# Design review of a minibinder against ribosomal silencing factor RsfS

The target was ribosomal silencing factor RsfS from a Chloroflexota bacterium.

Target sequence: MNTETELKEDSGLQSANLAYEIADDIQAENIARFNISTDCFYTDFAVIMTSQSSTHSRAICEQIESTLKSKGTKLHHKEGDHKSGWILLDYHDLVIHIFDKEARDFYEIEHVWPNRIQIGPITL

Starting binder sequence: MEFNPDNILKALVKRMKKAIERKKRAGNKRLVRKAVEQSMNFLEEMKKFDPLAEEYLEEFKEIYKEV

Folding the sequences together gives this model.
């Protein structure tokens, strides 16, 4: 494994763990972290969570973006908004999916990565 | 509340295409083929939820023939 690959995975893992803690602190539900690098060639980690309302989705996004930015992690792309029920935060080596409850139950997005490796526990 | 997955799907497809082009430029045909295969698998799953995914899947099938 070369140094660039190891450094990329470490950085993305640190951001995934931080996003997990931030989301948990603001009471997002069912927060899961996965290493998806075996199934996904454009990113390494996914963090998936459920918001309780559109206002909650907005607050989660703002807190994650602000905190990661303060740590020097630059957002590559954001798609969706708090009214759409599904928000994507793309950090290059990490993607964060924020769903409202209906969308989370409907898509079960983690199943698109059959070889995903769960990182730590999933919150309630 | 109304979901609209189209914008998310478009953003992910844009990422897939950009990464595939980068791999083509690097000259590793096996990695390009694998990246296109993984993209098609994702789009196959997304067809269940968004008809736009079928249009993208057909596009990626054409890309696959060229790889």
């Amino acid at each position: 494994m070369n140094t660039e690959t190891e450094l990329k995975e470490d950085s993305g893992l640190q951001s995934a763990n931080l996003a997990y803690e931030i989301a948990d602190d603001i009471q997002a539900e069912n927060i899961a972290r996965f290493n998806i690098s075996t199934d996904c060639f454009y990113t390494d980690f996914a963090v998936i969570m459920t918001s309780q309302s559109s206002t909650h989705s907005r607050a989660i996004c703002e807190q994650i973006e602000s905190t990661l930015k303060s740590k020097g992690t630059k957002l590559h792309h954001k798609e969706g908004d708090h009214k759409s029920g599904w928000i994507l935060l793309d950090y290059h080596d990490l993607v964060i999916h924020i769903f409202d409850k209906e969308a989370r139950d409907f898509y079960e997005i983690e199943h698109v990565w059959p070889n995903r490796i769960q990182i730590g526990p999933i919150t309630l | 509340m109304e979901f609209n997955p189209d914008n998310i799907l478009k953003a992910l497809v844009k990422r897939m295409k950009k990464a595939i082009e980068r791999k083509k430029r690097a000259g590793n045909k096996r990695l390009v083929r694998k990246a296109v295969e993984q993209s098609m698998n994702f789009l196959e799953e997304m067809k269940k939820f968004d008809p736009l995914a079928e249009e993208y899947l057909e596009e990626f099938k054409e890309i696959y023939k060229e790889v």

All structures and binding effects described here were computed, and none was measured.

1. Asn7Gly, in the binder's first helix, greatly improved predicted binding. The asparagine had rested against target Glu79, whereas glycine hardly reached it. Since less contact gave a better result, the asparagine may have crowded the glutamate or shielded it from water without offering a useful interaction in return. This variant became the incumbent, the design on which further mutations were made.

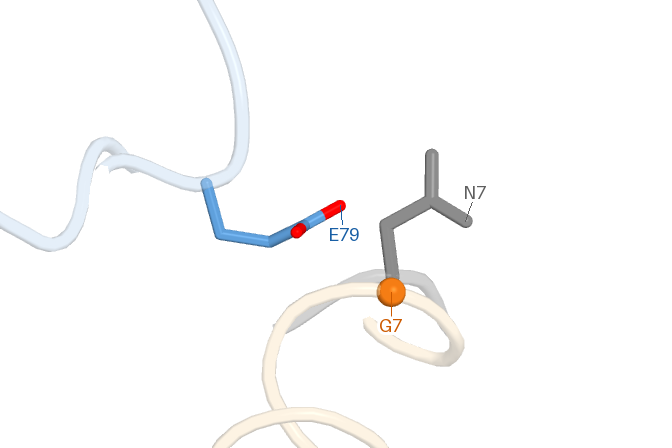
Asn7Gly beside target Glu79, with the old side chain in gray, the new residue in orange and the target in blue. Only one of the repeated predictions is pictured each time, with dashes for its possible hydrogen bonds; the text goes by what most predictions agree on, which may be fewer bonds.

2. Arg15Gln together with Phe49Leu ranked far worse than the incumbent. Binder Arg15, in the first helix, had formed a salt bridge with target Asp90 and hydrogen bonds to the backbone of target Tyr42 and His92. Binder Phe49, in the second helix, had lain against target Phe106 and Tyr107. The variant could not be placed reliably on the target. Losing the positive charge opposite Asp90 was a plausible cause, though this pair did not separate the mutations.

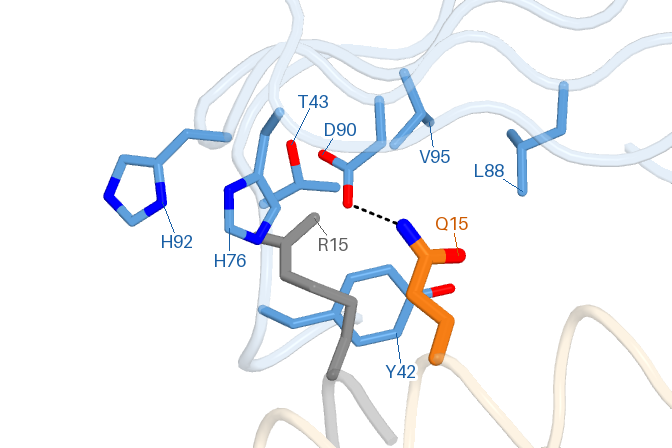
Arg15Gln among target Tyr42, Asp90 and His92.

3. Glu2Lys and Lys23Glu were jointly predicted to boost binding. Binder position 2, in the N-terminal loop, made no lasting contact with either side chain, while position 23, in the first helix, touched target Phe41 both before and after. The contacts therefore did not explain the gain, and neither charge reversal could be credited alone. Both were carried forward.

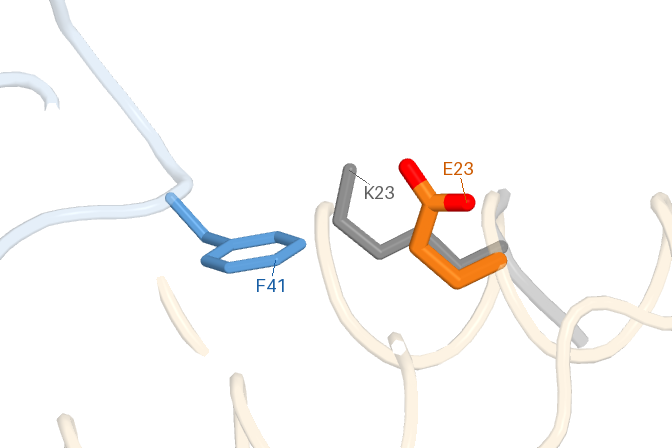
Lys23Glu next to target Phe41.

4. With Phe3Tyr and Phe49Ile, predicted affinity was much lower. In the binder's loop, Phe3 had contacted target Glu102, Ala103 and Tyr107, but the tyrosine lay against Ser84, Trp86 and Tyr107. Binder Ile49 kept target Tyr107 and lost Phe106. The whole binder shifted, and its first helix gave up some packing against target Glu79, Asp90 and Tyr42. The added hydroxyl, the branched isoleucine or both may have unseated it.

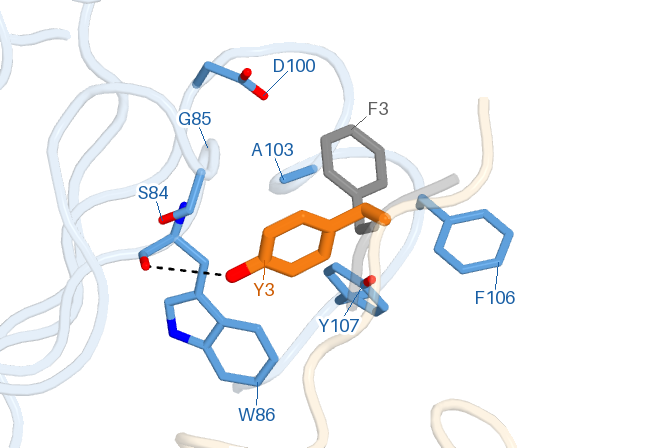
Phe3Tyr with target Ser84, Trp86, Ala103 and Tyr107.

5. Ala35Tyr, in the second helix, was computed to be strongly unfavorable. Both side chains touched target Phe41, but the surrounding packing changed: binder Met16 and Ile20 met that ring in place of Glu23 and Leu31, and binder Ala19 lost target Tyr42. Tyrosine was probably too bulky for the place where the binder's helices received Phe41.

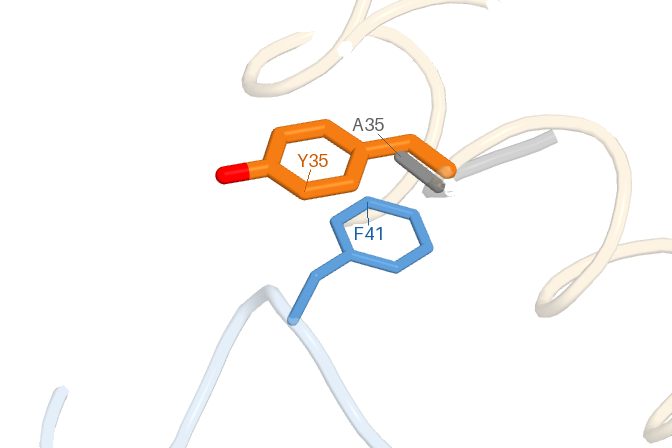
Ala35Tyr alongside target Phe41.

6. Phe3Glu left predicted binding essentially unchanged. The ring's contacts with target Glu102, Ala103 and Tyr107 disappeared, and the glutamate only grazed target Ser84. That so drastic a substitution mattered so little suggested that this loop position contributed less than its packing implied. The incumbent kept Phe3.

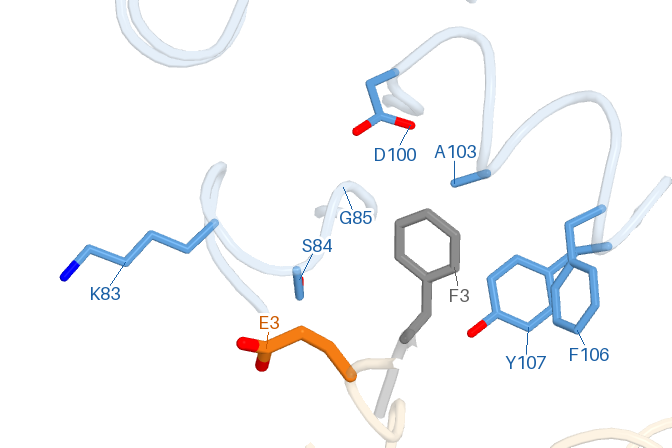
Phe3Glu near target Ser84, Ala103, Phe106 and Tyr107.

7. Phe49Tyr reduced predicted binding. The new ring still met target Phe106 and Tyr107, but farther away binder Gln38 lost its hydrogen bond to the backbone of target Phe41. Binder Arg15 and Glu23 also stopped packing against target Asp90 and Phe41, respectively. A hydroxyl may have been awkward to accommodate in this aromatic patch, with effects that spread across the interface.

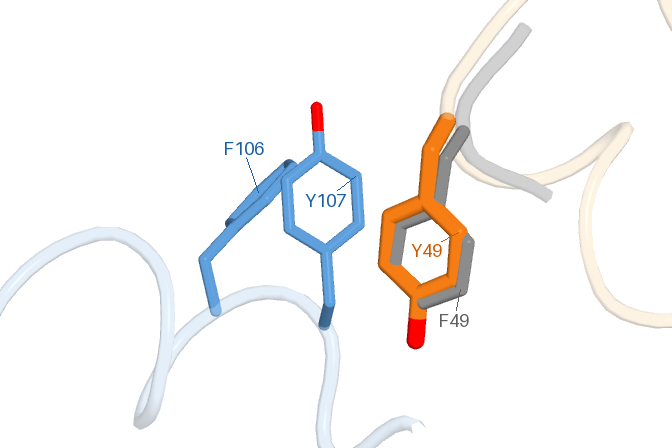
Phe49Tyr facing target Phe106 and Tyr107.

8. The combination of Leu12Phe and Arg15Leu was predicted to diminish binding sharply. In the first helix, Leu12 had sat against target Tyr42 and Leu88, a turn away from the salt bridge between binder Arg15 and target Asp90. No dependable bound arrangement emerged for the variant. Leucine could supply neither the arginine's charge nor its side-chain hydrogen bonds, and phenylalanine may have added crowding, but their separate costs were unknown.

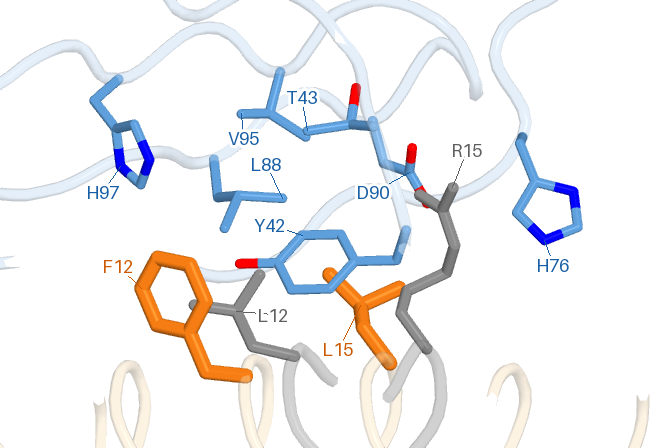
Arg15Leu and Leu12Phe with target Tyr42, Leu88 and Asp90.

9. Phe42Tyr and Phe49Val, both in the binder's second helix, ranked far worse. Binder residue 42 still touched target Val112, and residue 49 still reached target Phe106 and Tyr107, so the contact partners offered no explanation. Valine fills less space than phenylalanine and its beta-branching suits helices poorly, while a hydroxyl can be costly to bury. Either mutation could have been responsible.

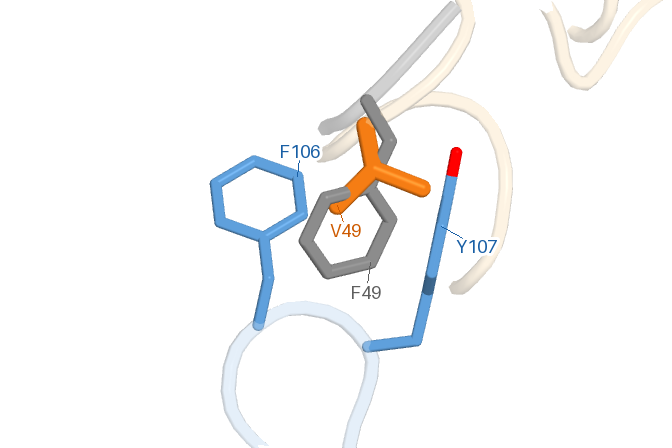
Phe49Val beside target Phe106 and Tyr107.

10. Pro5Ser with Glu45Tyr gave higher predicted affinity. In the loop, serine retained the proline's contacts with target Trp86 and Tyr107. In the second helix, Glu45 had touched only target Val112, whereas the tyrosine also lay against His111 and hydrogen-bonded to the backbone of target Tyr107 and Glu108. Around target Phe41, binder Met16 and Ile20 replaced Glu23 and Leu31 as partners. The tyrosine's combination of ring packing and polar bonding seemed the likelier source of the gain, although no variant isolated it. Both mutations entered the incumbent.

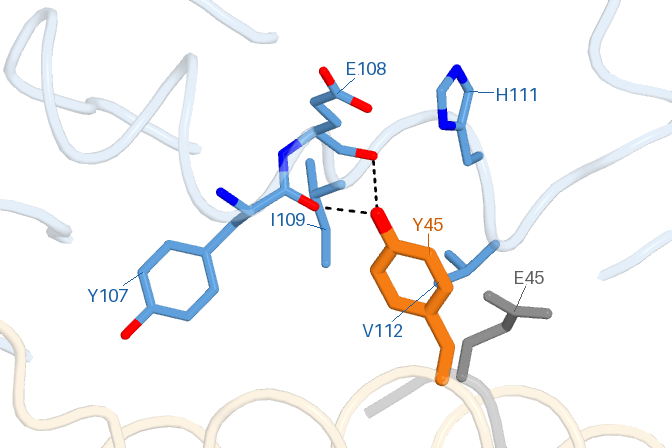
Glu45Tyr with target Tyr107, Glu108, His111 and Val112.

11. Arg15Lys made no appreciable difference to predicted binding. Lysine preserved the salt bridge to target Asp90 and the contact with target Tyr42, but lacked the arginine's hydrogen bonds to the backbone of Tyr42 and His92. Packing around target Phe41 switched back to its earlier pattern. The result suggested that positive charge mattered more here than those hydrogen bonds. The incumbent retained Arg15.

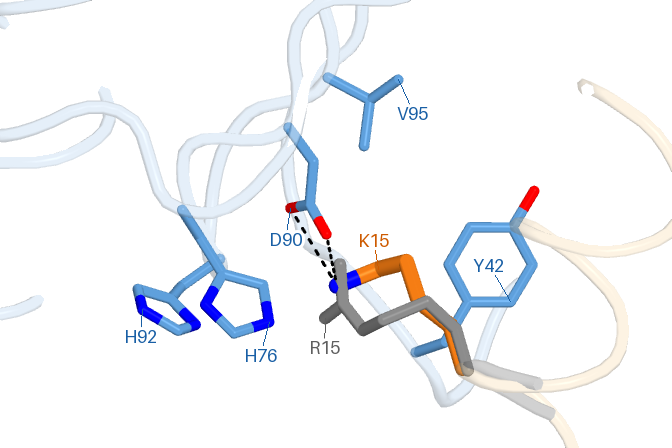
Arg15Lys near target Tyr42, Asp90 and His92.

12. Ile8Val, in the first helix, ranked about level with the incumbent. Isoleucine had contacted target Glu79, Trp86, Ile87 and Leu88, and the shorter valine kept all but Ile87. Binder Glu23 and Leu31 again took over from Met16 and Ile20 at target Phe41. A slightly smaller hydrophobic side chain apparently covered these target strands adequately, but it was not adopted.

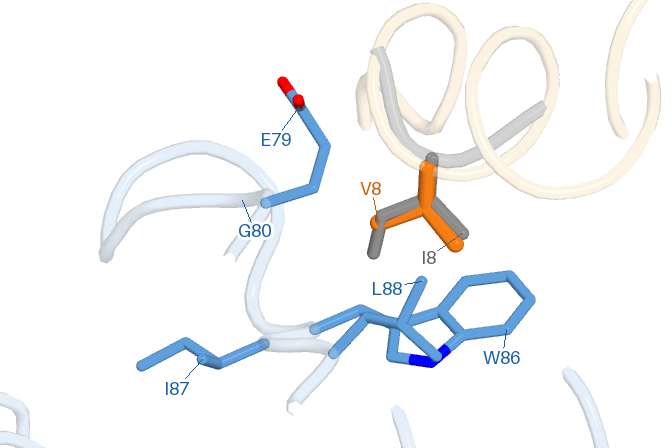
Ile8Val against target Glu79, Trp86, Ile87 and Leu88.

13. Pairing Arg15Lys with Phe49Leu was computed to be neutral. Binder Lys15 held the salt bridge to target Asp90, Leu49 maintained the phenylalanine's contacts with target Phe106 and Tyr107, and binder Ser5 gained a hydrogen bond to Tyr107. Leucine was thus tolerated at position 49. This pointed toward Arg15Gln as the main liability in variant 2, with the caveat that the incumbent had changed in between.

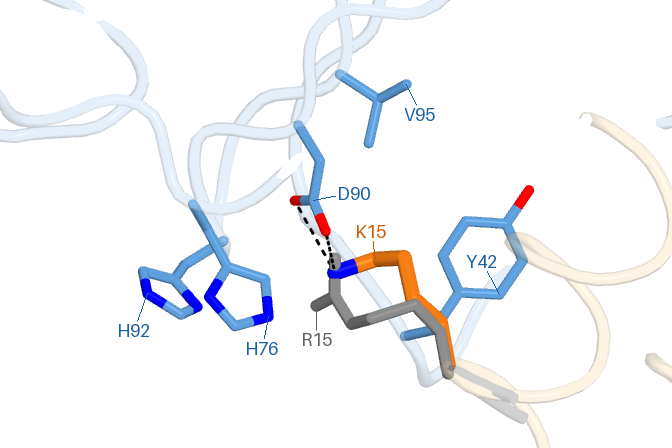
Arg15Lys with target Tyr42, His76, Asp90 and His92.

14. When Ile8Val and Arg15Lys were combined, predicted affinity stayed about the same. Valine again lost target Ile87, and lysine again gave up the backbone hydrogen bonds while remaining paired with target Asp90. The losses did not add up to an evident penalty, presumably because the charge pair and the hydrophobic cover over target Trp86 and Leu88 both survived.

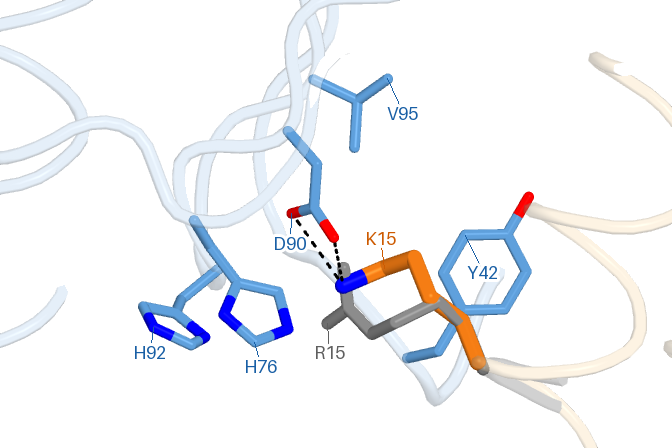
Arg15Lys amid target Tyr42, Asp90, His92 and Val95.

15. Ser5Phe and Gly7Arg together reduced predicted binding. Phenylalanine touched target Trp86 and Tyr107 as serine had, and arginine formed a salt bridge with target Glu79, which glycine had scarcely reached. Meanwhile binder Phe3 lost contact with target Phe106 and Tyr107. The new charge pair was evidently not enough to produce a gain. Renewed crowding at position 7 would agree with variant 1, but the bulky ring at position 5 could also have disturbed the loop.

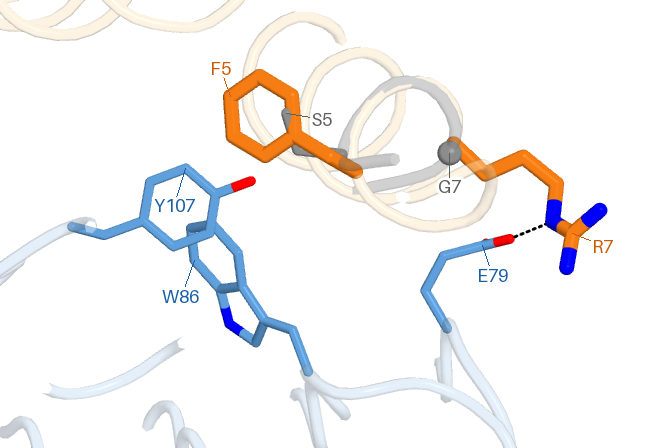
Ser5Phe and Gly7Arg with target Glu79, Trp86 and Tyr107.

16. Ile8Val plus Arg22Lys left the ranking effectively unchanged. Valine once more kept target Glu79, Trp86 and Leu88 while dropping Ile87. Binder position 22, in the first helix, had no persistent partner on the target as either arginine or lysine, so a substitution that conserved its charge probably had little to disturb.

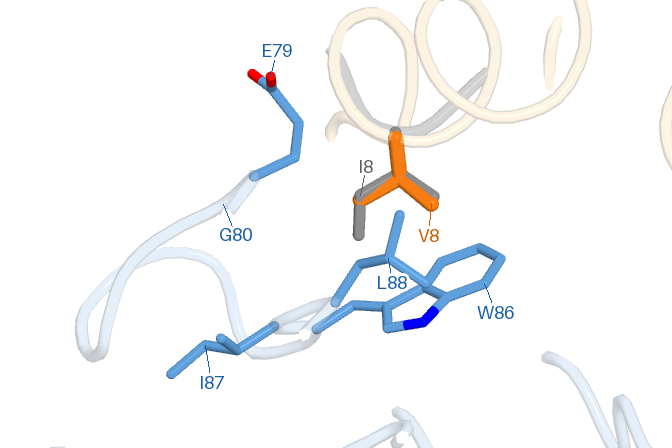
Ile8Val beside target Glu79, Trp86, Ile87 and Leu88.

17. Arg22Lys with Ala35Gly neither improved nor reduced predicted binding noticeably. Binder residue 22 still had no stable contact. Glycine only brushed target Phe41, against which the alanine had rested, and binder Ala19 picked up target Tyr42. Set beside variant 5, this suggested that leaving room at position 35 mattered more than the alanine's own contact.

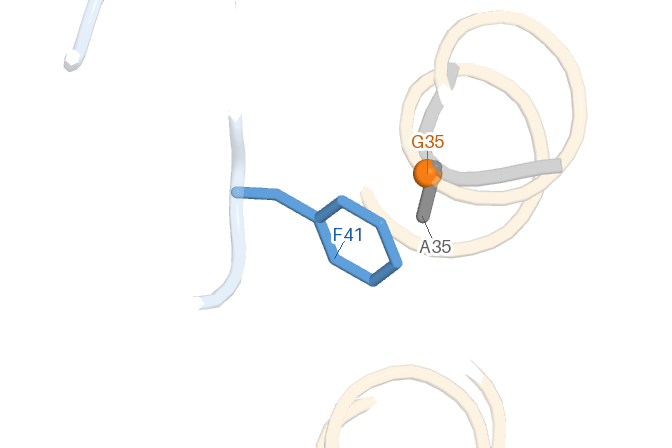
Ala35Gly next to target Phe41.

18. Leu12Met combined with Arg15Ala was computed to be unfavorable. Methionine kept the leucine's contact with target Leu88 but lost target Tyr42. Alanine still touched Tyr42, yet made neither the salt bridge to target Asp90 nor the backbone hydrogen bonds. The outcome fitted a need for positive charge at binder position 15, although poorer packing at position 12 may have shared the cost.

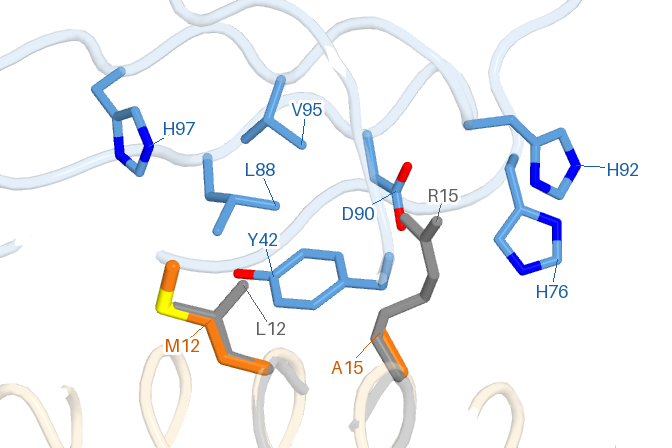
Arg15Ala and Leu12Met with target Tyr42, Leu88, Asp90 and His92.

The best design overall was variant 10, which carried Glu2Lys, Pro5Ser, Asn7Gly, Lys23Glu and Glu45Tyr. It ranked far better than the starting binder, and its interface was predicted with confidence.

Final binder sequence: MKFNSDGILKALVKRMKKAIEREKRAGNKRLVRKAVEQSMNFLEYMKKFDPLAEEYLEEFKEIYKEV

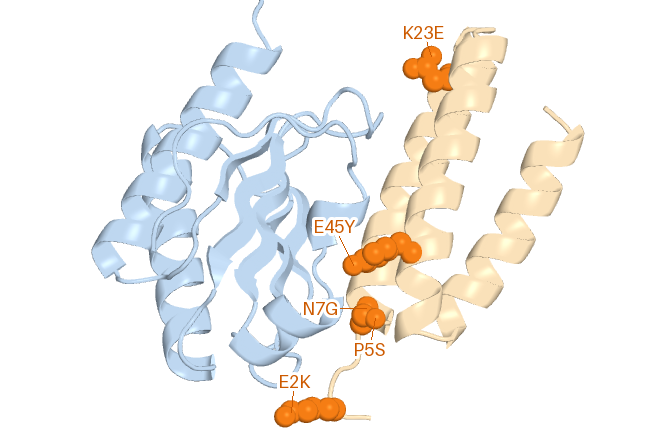
The whole final complex, with the target in pale blue, the binder in pale orange and the side chains that differ from the start as orange spheres.

Along the binder's first helix, the predictions favored glycine at position 7, next to target Glu79, and arginine or lysine at position 15, opposite target Asp90. Every variant that removed this charge ranked worse, though each carried a second mutation. Isoleucine or valine served at position 8, over target Trp86 and Leu88. Leucine remained the best-supported choice at position 12, where replacements were never tested alone.

Around target Phe41, the predictions favored a small residue at binder position 35, alanine or glycine, over a bulky tyrosine. Binder Met16, Ala19 and Ile20 lined this site, and Gln38 hydrogen-bonded to the backbone of target Thr38 and Phe41, but none of them was varied.

Along the second helix, the predictions favored phenylalanine or leucine at position 49, against target Phe106 and Tyr107. They argued against tyrosine there and, less directly, against isoleucine and valine, which appeared only in double mutants. Tyrosine at position 45, introduced with Ser5, was favored and reached both the target backbone and the His111 and Val112 side chains. Binder Phe3 appeared dispensable. Overall, the modelled interface called for keeping the charge pair at target Asp90 and the hydrophobic cover over its aromatic residues, while avoiding added bulk at binder position 35 and probably at position 7.